Changing a minibinder against a TerB family protein

The starting design was a helical minibinder of 66 residues that lay with its first and third helices against its target, a TerB family tellurite resistance protein from Runella sp. SP2.

Target sequence: MFNGCIEVRWGESLLALSFYNKTNMRMSPYIFSGLGSAAYALIKADGQERSLDSLSARYILLEQKPHGIQAINTFLLREHHNSTTEEAYHFAMDCFRKHRGKLTPEVKSKLLTVMEQIMEADNRISPREINFMEKFKDDLEKF

Starting design: SRERERLRKIARFFRRLLAEVSDFLSDDDRELAERLLAKEDPSVEELEIVFNILLDGARKKQRAEQ

A model of the two together, with the target as the first chain:
Amino acid sequence: MFNGCIEVRWGESLLALSFYNKTNMRMSPYIFSGLGSAAYALIKADGQERSLDSLSARYILLEQKPHGIQAINTFLLREHHNSTTEEAYHFAMDCFRKHRGKLTPEVKSKLLTVMEQIMEADNRISPREINFMEKFKDDLEKF
Amino acid sequence: SRERERLRKIARFFRRLLAEVSDFLSDDDRELAERLLAKEDPSVEELEIVFNILLDGARKKQRAEQ
Repeated sequence: MFNGCIEVRWGESLLALSFYNKTNMRMSPYIFSGLGSAAYALIKADGQERSLDSLSARYILLEQKPHGIQAINTFLLREHHNSTTEEAYHFAMDCFRKHRGKLTPEVKSKLLTVMEQIMEADNRISPREINFMEKFKDDLEKF
Repeated sequence: SRERERLRKIARFFRRLLAEVSDFLSDDDRELAERLLAKEDPSVEELEIVFNILLDGARKKQRAEQ
């Protein structure tokens, strides 16, 4: 427990920043590998392999702390192999399943937020992307 | 157009990331990234080049922080 002037503040409070830092410090590189593969599957499921959609996903993944580079490496690996949506999704779910002990509600929420940012980067959300995200959320909740 | 708007958004983000990784780039890579990002409307291909430069810088920065 911090002293009284710290513990009663919210928003950009030191307590909120402390929880943010702990969550980022605990996230497994394997969870980020899963995220990178799931992001690829999302882009692939829309039926598009457009350079612009790929660039959008790449920069959003690269920005993520602490293992954004692990996510981007996995995303680029999927692109290099031209993996199917199903192959990439299965890989992502295997990463999450194998490391389910690290999928706290906070980590799950972050994964959903990042995937939603990628989906929304186009300013046009397709029915396929909506269906993908509903399935992703449901499956992620099973861990 | 909507595509052009998306490219401008990406370019703005890349300018911010360039500032973060600038110290980890070679002079040649930094100059190239700066030149491409100074264009009013960089192409998708030009932004892919910038992304690869920025990724290299981000990897070097990560290693220096380990």

The binder's first helix ran from the target's loop at Asp122 and Arg124, past Leu52, Leu55 and Tyr59, to Leu62 and Glu63. Its third helix reached from target Ser51 across Arg58 to Ile69, Ile72 and Asn73. All structures here were computed, and every effect on binding was inferred from those models rather than measured. Each candidate was built on, and compared with, the best design so far, called the baseline.

The first candidate changed arginine 2 to aspartate and isoleucine 10 to asparagine. Binder Arg2 had rested against the like-charged target Arg124, and Ile10 against target Leu55 and Tyr59. The pair was expected to reduce affinity sharply, and was dropped. No reliable bound arrangement emerged. A polar amide probably suited that hydrophobic patch poorly, though the two changes were not separated.

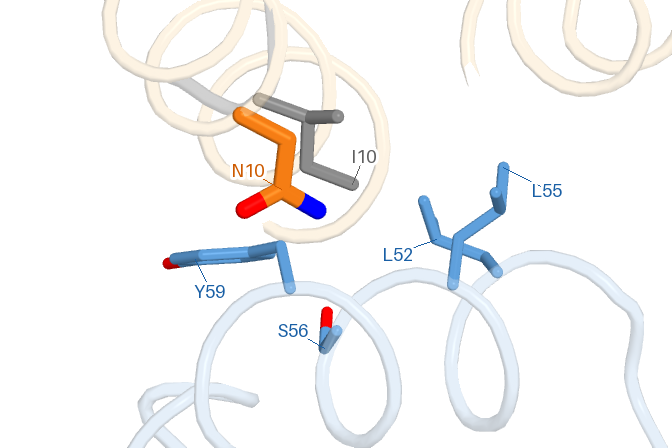
Isoleucine 10 to asparagine, overlaid on the earlier design's pose near target Leu55 and Tyr59, with the old side chain gray, the new one orange and target residues blue. Here and below, any dashes link polar atoms that lie close in one sampled model; the description keeps to bonds found in a majority of the models.

Another candidate combined arginine 2 to isoleucine with arginine 6 to lysine. Binder Arg2 had adjoined target Arg124, while Arg6 had touched Leu52, formed salt bridges with Asp53 and Asp122, and hydrogen-bonded to Ser56. These changes were expected to reduce affinity and were not kept. Ile2 leaned on target Asn123. Lys6 retained the salt bridges but traded Ser56 for the backbone of Ala121, so preserving the charge pairs was evidently not enough.

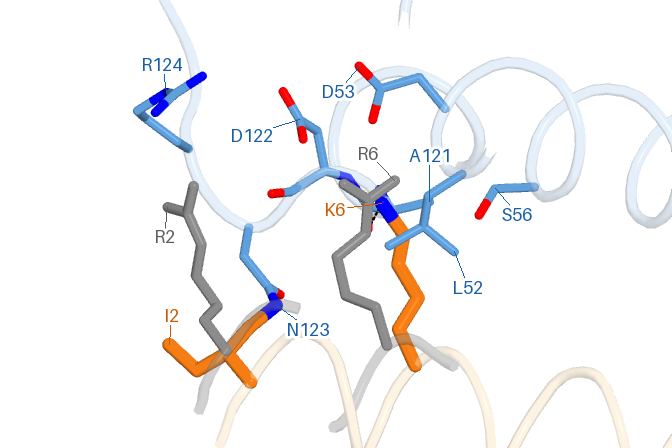
Arginine 6 to lysine and arginine 2 to isoleucine, with target Asp53, Ser56, Asp122 and Asn123.

Next, phenylalanine 13 went to tyrosine and aspartate 56 to glutamate. Binder Phe13 had lain against target Tyr59 and Glu63, whereas Asp56 had no lasting contact. Affinity was expected to stay about the same, so the baseline stood. Tyr13 kept the ring's contacts and added a hydrogen bond to Glu63, and Glu56 remained free. An exposed hydrogen bond often gains little because it replaces bonds to water.

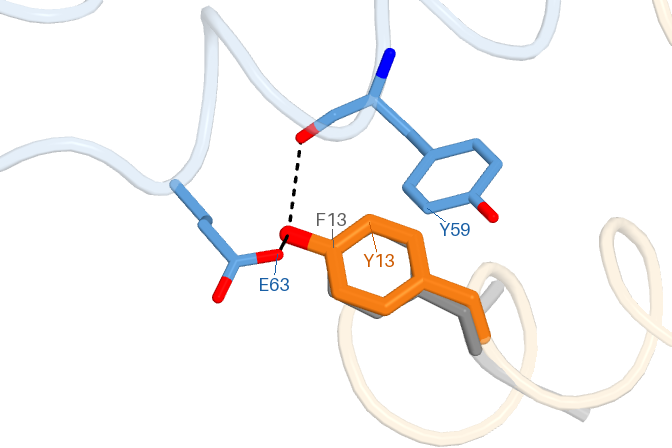
Phenylalanine 13 to tyrosine, beside target Tyr59 and Glu63.

Arginine 2 to asparagine was then paired with glutamate 48 to aspartate. Binder Arg2 had sat by target Arg124, and Glu48 had hydrogen-bonded to Ser51 and touched Leu55. This candidate was expected to enhance affinity and became the baseline. Asn2 hydrogen-bonded to target Asn123, and the shorter Asp48 formed a salt bridge with Arg58. Relief of charge repulsion, the new ion pair, or both could have helped.

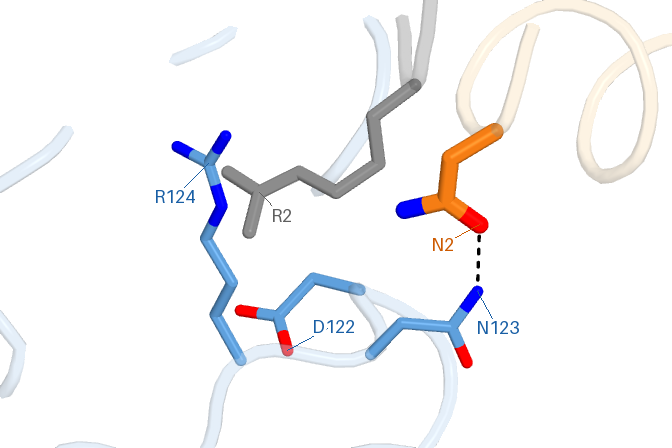
Arginine 2 to asparagine, near target Asp122, Asn123 and Arg124.

The following candidate changed leucine 17 to serine and valine 44 to proline. Binder Leu17 had met target Leu62, and Val44 had covered Ser51 and Leu52. The pair was expected to reduce affinity greatly and was discarded. Ser17 lost touch with the target, Pro44 only grazed Leu55, and binder Phe51 came away from that same leucine. Hydrophobic contact had thinned at both sites, a plausible cause of the decline.

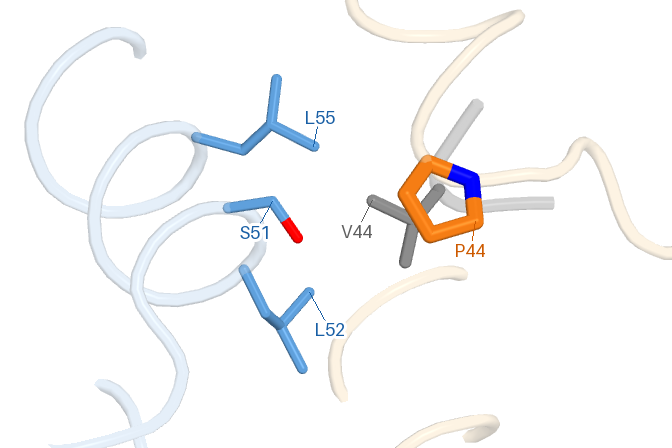
Valine 44 to proline, with target Ser51, Leu52 and Leu55.

Arginine 59 to glutamine was tried alone. Binder Arg59 had touched target Ile69 and hydrogen-bonded to Asn73. With little effect on affinity expected, the arginine stayed. Gln59 reproduced both interactions, suggesting that a long polar side chain could serve here without a charge.

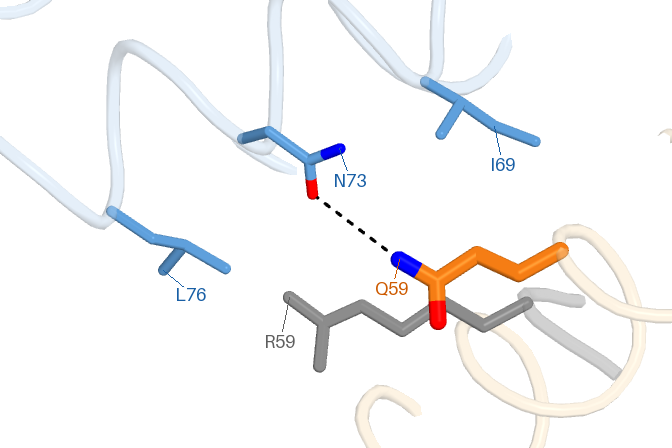
Arginine 59 to glutamine, near target Ile69, Asn73 and Leu76.

Leucine 7 to glutamine altered a binder residue that had rested on target Leu52. It was expected to reduce affinity and was left behind. Gln7 still reached Leu52, but binder Ile10, Phe14 and Phe51 all lost contact with target Leu55. The leucine may have helped hold the surrounding hydrophobic cluster in place, which a polar residue could not do as well.

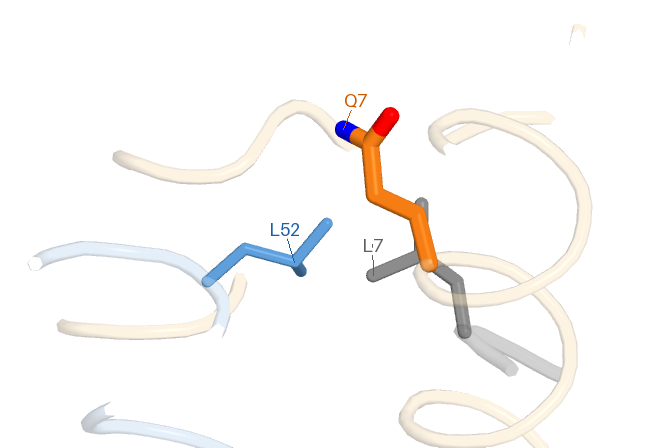
Leucine 7 to glutamine, against target Leu52.

Arginine 6 to serine came together with phenylalanine 14 to methionine. In this baseline, binder Arg6 had touched target Leu52, Ala121 and Asp122 and bonded to Asp53, Ser56 and the Ala121 backbone, close to the like-charged Arg50. Phe14 had contacted Leu55 and Tyr59. The combination was expected to reduce affinity substantially and was rejected. Ser6 hydrogen-bonded to Asn123 and the Asp122 backbone but no longer reached Leu52 or Ser56, and Met14 kept only Leu55. Smaller side chains probably left the interface less well filled.

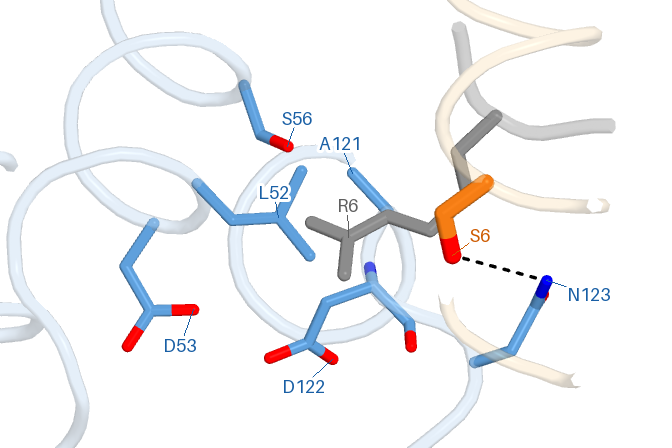
Arginine 6 to serine, among target Leu52, Ser56, Asp122 and Asn123.

Arginine 6 to aspartate then replaced the same binder residue, with its links to target Asp53, Ser56 and Asp122, on its own. This was expected to reduce affinity severely, and the baseline held. The model gave no dependable placement for the binder. A short acidic side chain would probably have been repelled by the target's aspartates while covering little of Leu52.

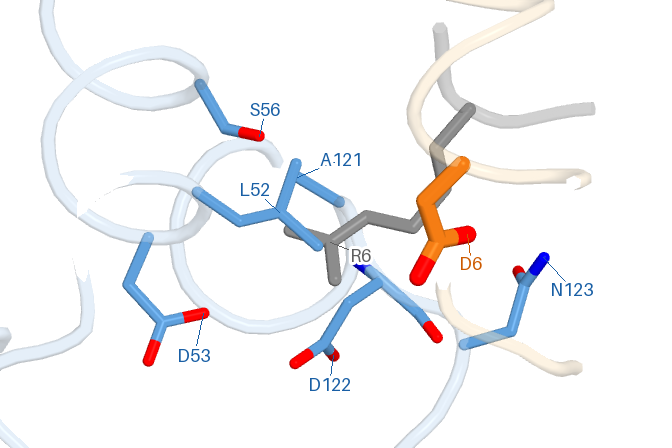
Arginine 6 to aspartate, with target Leu52, Asp53, Ser56 and Asp122.

A further candidate changed arginine 16 to lysine and leucine 55 to glutamate. Binder Arg16 had formed a salt bridge with target Glu63, and binder Leu55 had sat on target Ile72. Expected to reduce affinity, the pair was set aside. Lys16 held no stable contact, and Glu55 merely brushed target Leu62, Ile69, Ile72 and Leu76. A carboxylate among those hydrocarbon side chains was likely costly, though the lost salt bridge may also have mattered.

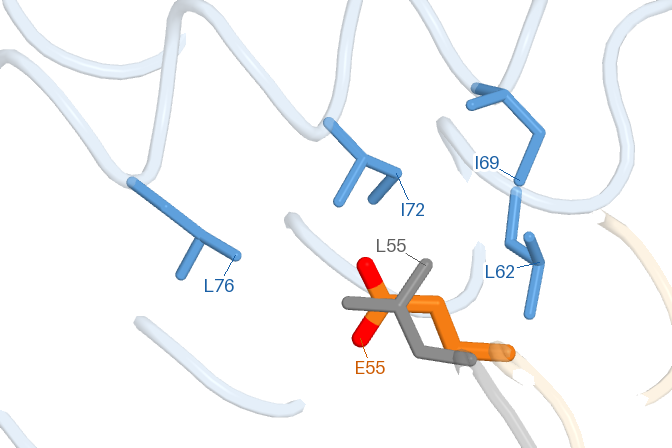
Leucine 55 to glutamate, facing target Leu62, Ile69, Ile72 and Leu76.

Glutamate 3 to aspartate was combined with valine 44 to histidine. Binder Glu3 had touched target Leu52, and Val44 both Ser51 and Leu52. Together they were expected to reduce affinity by a wide margin, and the candidate was dropped. Asp3 stayed on Leu52. His44 kept the valine's neighbors and added hydrogen bonds to Ser51, but binder Phe51 lost target Leu62. The bulkier ring may have shifted the third helix.

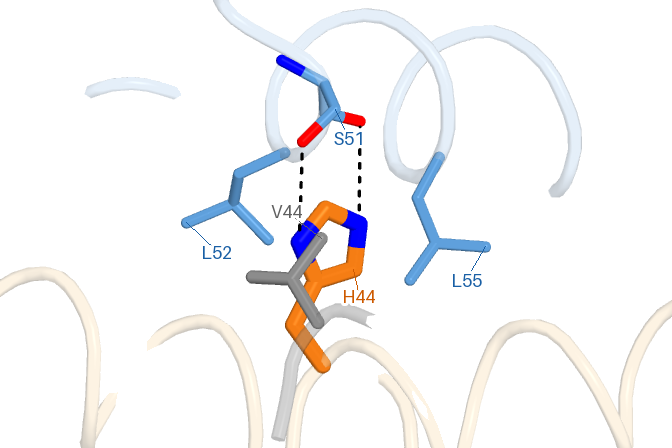
Valine 44 to histidine, beside target Ser51, Leu52 and Leu55.

Glutamate 3 to aspartate, at the binder position touching target Leu52, was then made by itself. It was expected to enhance affinity and was carried into a new baseline. Asp3 kept Leu52 and gained a salt bridge with target Arg50, apparently because the shorter chain placed its charge better. This also pointed to His44 as the source of the previous candidate's loss.

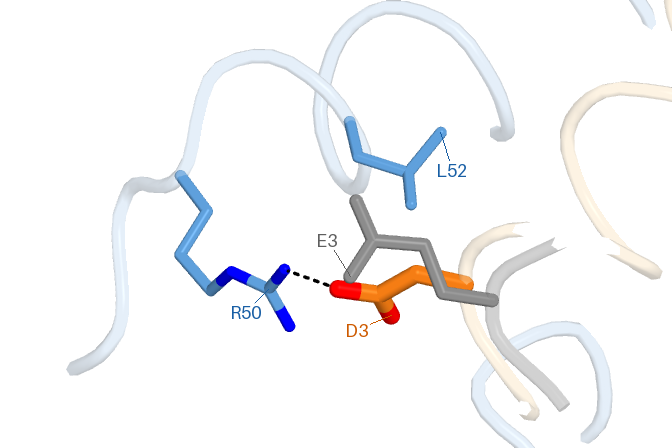
Glutamate 3 to aspartate, with target Arg50 and Leu52.

Isoleucine 10 to tyrosine and phenylalanine 13 to isoleucine followed. Binder Ile10 had lain on target Leu55 and Tyr59, and Phe13 on Tyr59 and Glu63. The two were expected to reduce affinity steeply, and neither was retained. Tyr10 spread onto target Leu52 and Ser56, Ile13 lost Glu63, and binder Arg6 let go of Ser56 and Ala121. The large tyrosine may have crowded Arg6, although removing the ring at position 13 could have contributed.

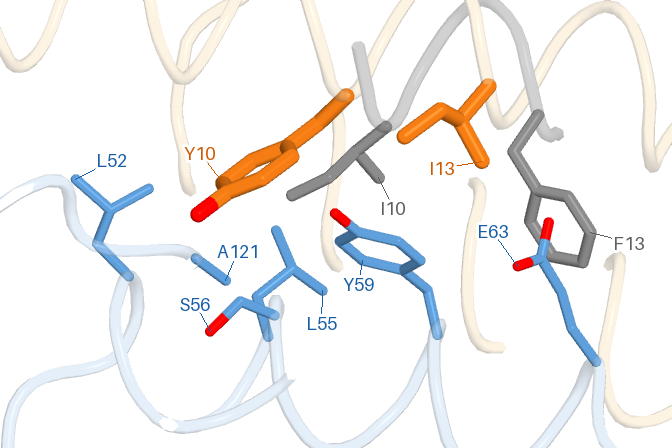
Isoleucine 10 to tyrosine and phenylalanine 13 to isoleucine, along target Leu55, Ser56, Tyr59 and Glu63.

Aspartate 28 to glycine fell in the binder's second helix, where the aspartate had no persistent target contact. Affinity was expected to be essentially unchanged, and the baseline remained. Gly28 was likewise out of contact, which presumably explained the indifference.

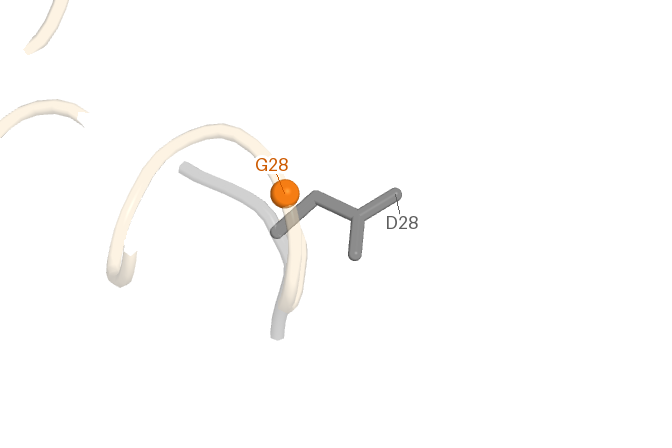
Aspartate 28 to glycine, with no target residue near enough to show.

Arginine 6 to glutamine was joined by phenylalanine 51 to methionine. Binder Arg6 had spanned target Leu52, Asp53, Ser56, Ala121 and Asp122, while Phe51 had touched Leu55, Arg58, Leu62 and Ile72. The candidate was expected to leave affinity roughly level and was not adopted. Gln6 kept only the hydrogen bond to Ser56, and Met51 settled on Leu55, Arg58 and Tyr59. Unless the methionine was compensating, the salt bridge at position 6 was worth less than it looked, perhaps being offset by repulsion from target Arg50.

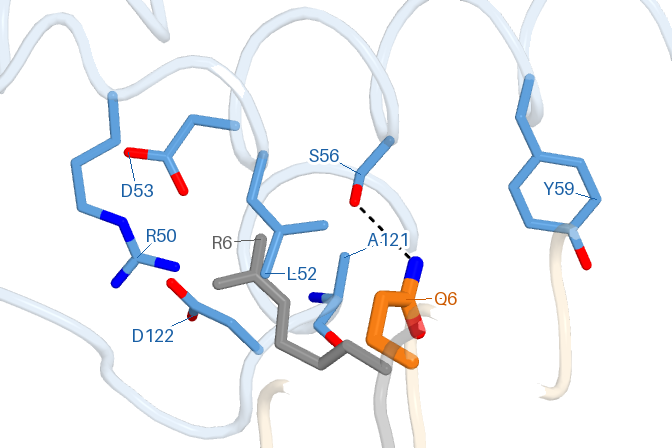
Arginine 6 to glutamine, near target Arg50, Asp53 and Ser56.

Arginine 6 to leucine was then tried with alanine 58 to leucine. Binder Arg6 had held its mixed contacts around target Leu52, Asp53 and Ser56, and Ala58 had only skimmed Ile69. This pair was expected to enhance affinity, and it took over as the baseline. Leu6 nestled against target Leu52, Ser56, Ala121 and Asp122, and Leu58 reached Leu62. Binder Phe13 also gained Leu62, and Asp3 added a salt bridge with Arg124 while nearing the like-charged Asp122. Some packing was lost, including binder Phe51 on target Leu55. Added hydrophobic burial probably outweighed the losses, but neither leucine could be credited alone.

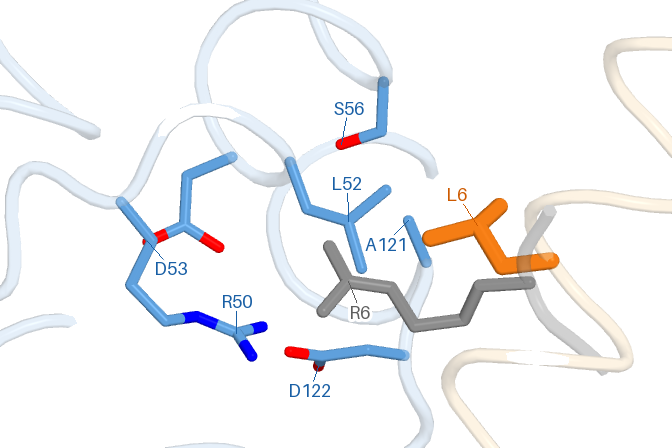
Arginine 6 to leucine, among target Leu52, Ser56, Ala121 and Asp122.

Phenylalanine 51 to tyrosine added a hydroxyl to a binder ring that had rested on target Arg58, Leu62 and Ile72. The change was expected to reduce affinity drastically and was not taken up. Tyr51 kept Arg58 and Leu62 but exchanged Ile72 for Leu55. That modest shift did not fully explain the loss. Since the nonpolar methionine had been tolerated in an earlier pair, burying a hydroxyl without a partner was a plausible cause.

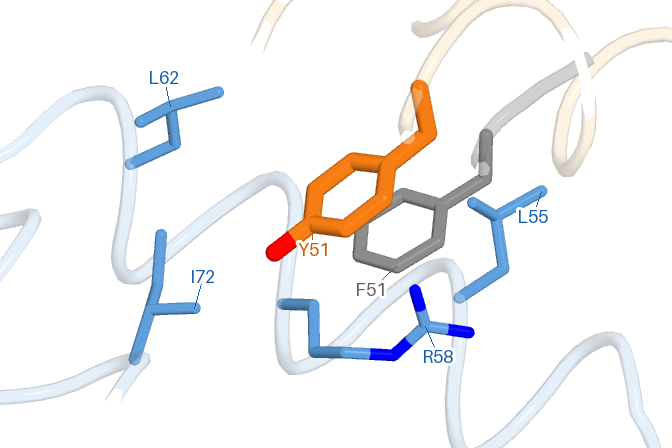
Phenylalanine 51 to tyrosine, with target Leu55, Arg58, Leu62 and Ile72.

The best design overall therefore carried arginine 2 to asparagine, glutamate 3 to aspartate, arginine 6 to leucine, glutamate 48 to aspartate and alanine 58 to leucine. Its interface was modelled with confidence, and together the changes were expected to enhance affinity greatly over the start.

Final design: SNDRELLRKIARFFRRLLAEVSDFLSDDDRELAERLLAKEDPSVEELDIVFNILLDGLRKKQRAEQ

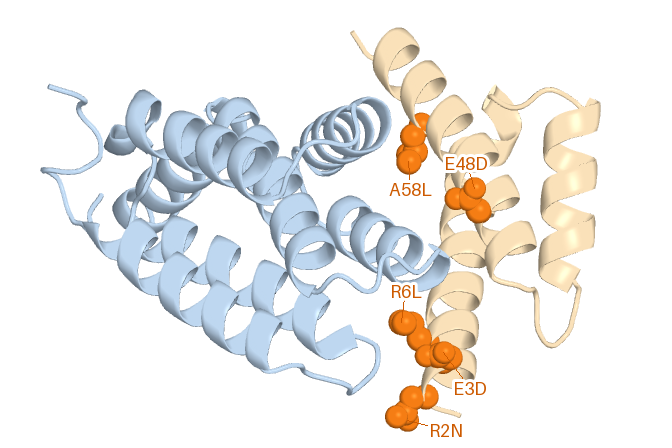
The whole final complex, with the target pale blue, the binder pale orange and the side chains that differ from the start as orange spheres.

Taken together, the predictions favored a nonpolar binder face over target Leu52, Leu55, Tyr59, Leu62 and Ile72. It was built from leucines at binder positions 6, 7, 17, 55 and 58, a compact isoleucine at 10 and valine at 44, and phenylalanines at 13, 14 and 51, though much of that evidence came from paired changes. At the edges they favored aspartates at binder positions 3 and 48, facing target Arg50, Arg124 and Arg58, and accepted either arginine or glutamine at 59, facing Asn73. They argued against an acid at binder position 6, polar groups at 7, 51 or 55, and bulky rings at 10 or 44. On this target, added hydrogen bonds did not appear to make up for disturbed hydrophobic packing.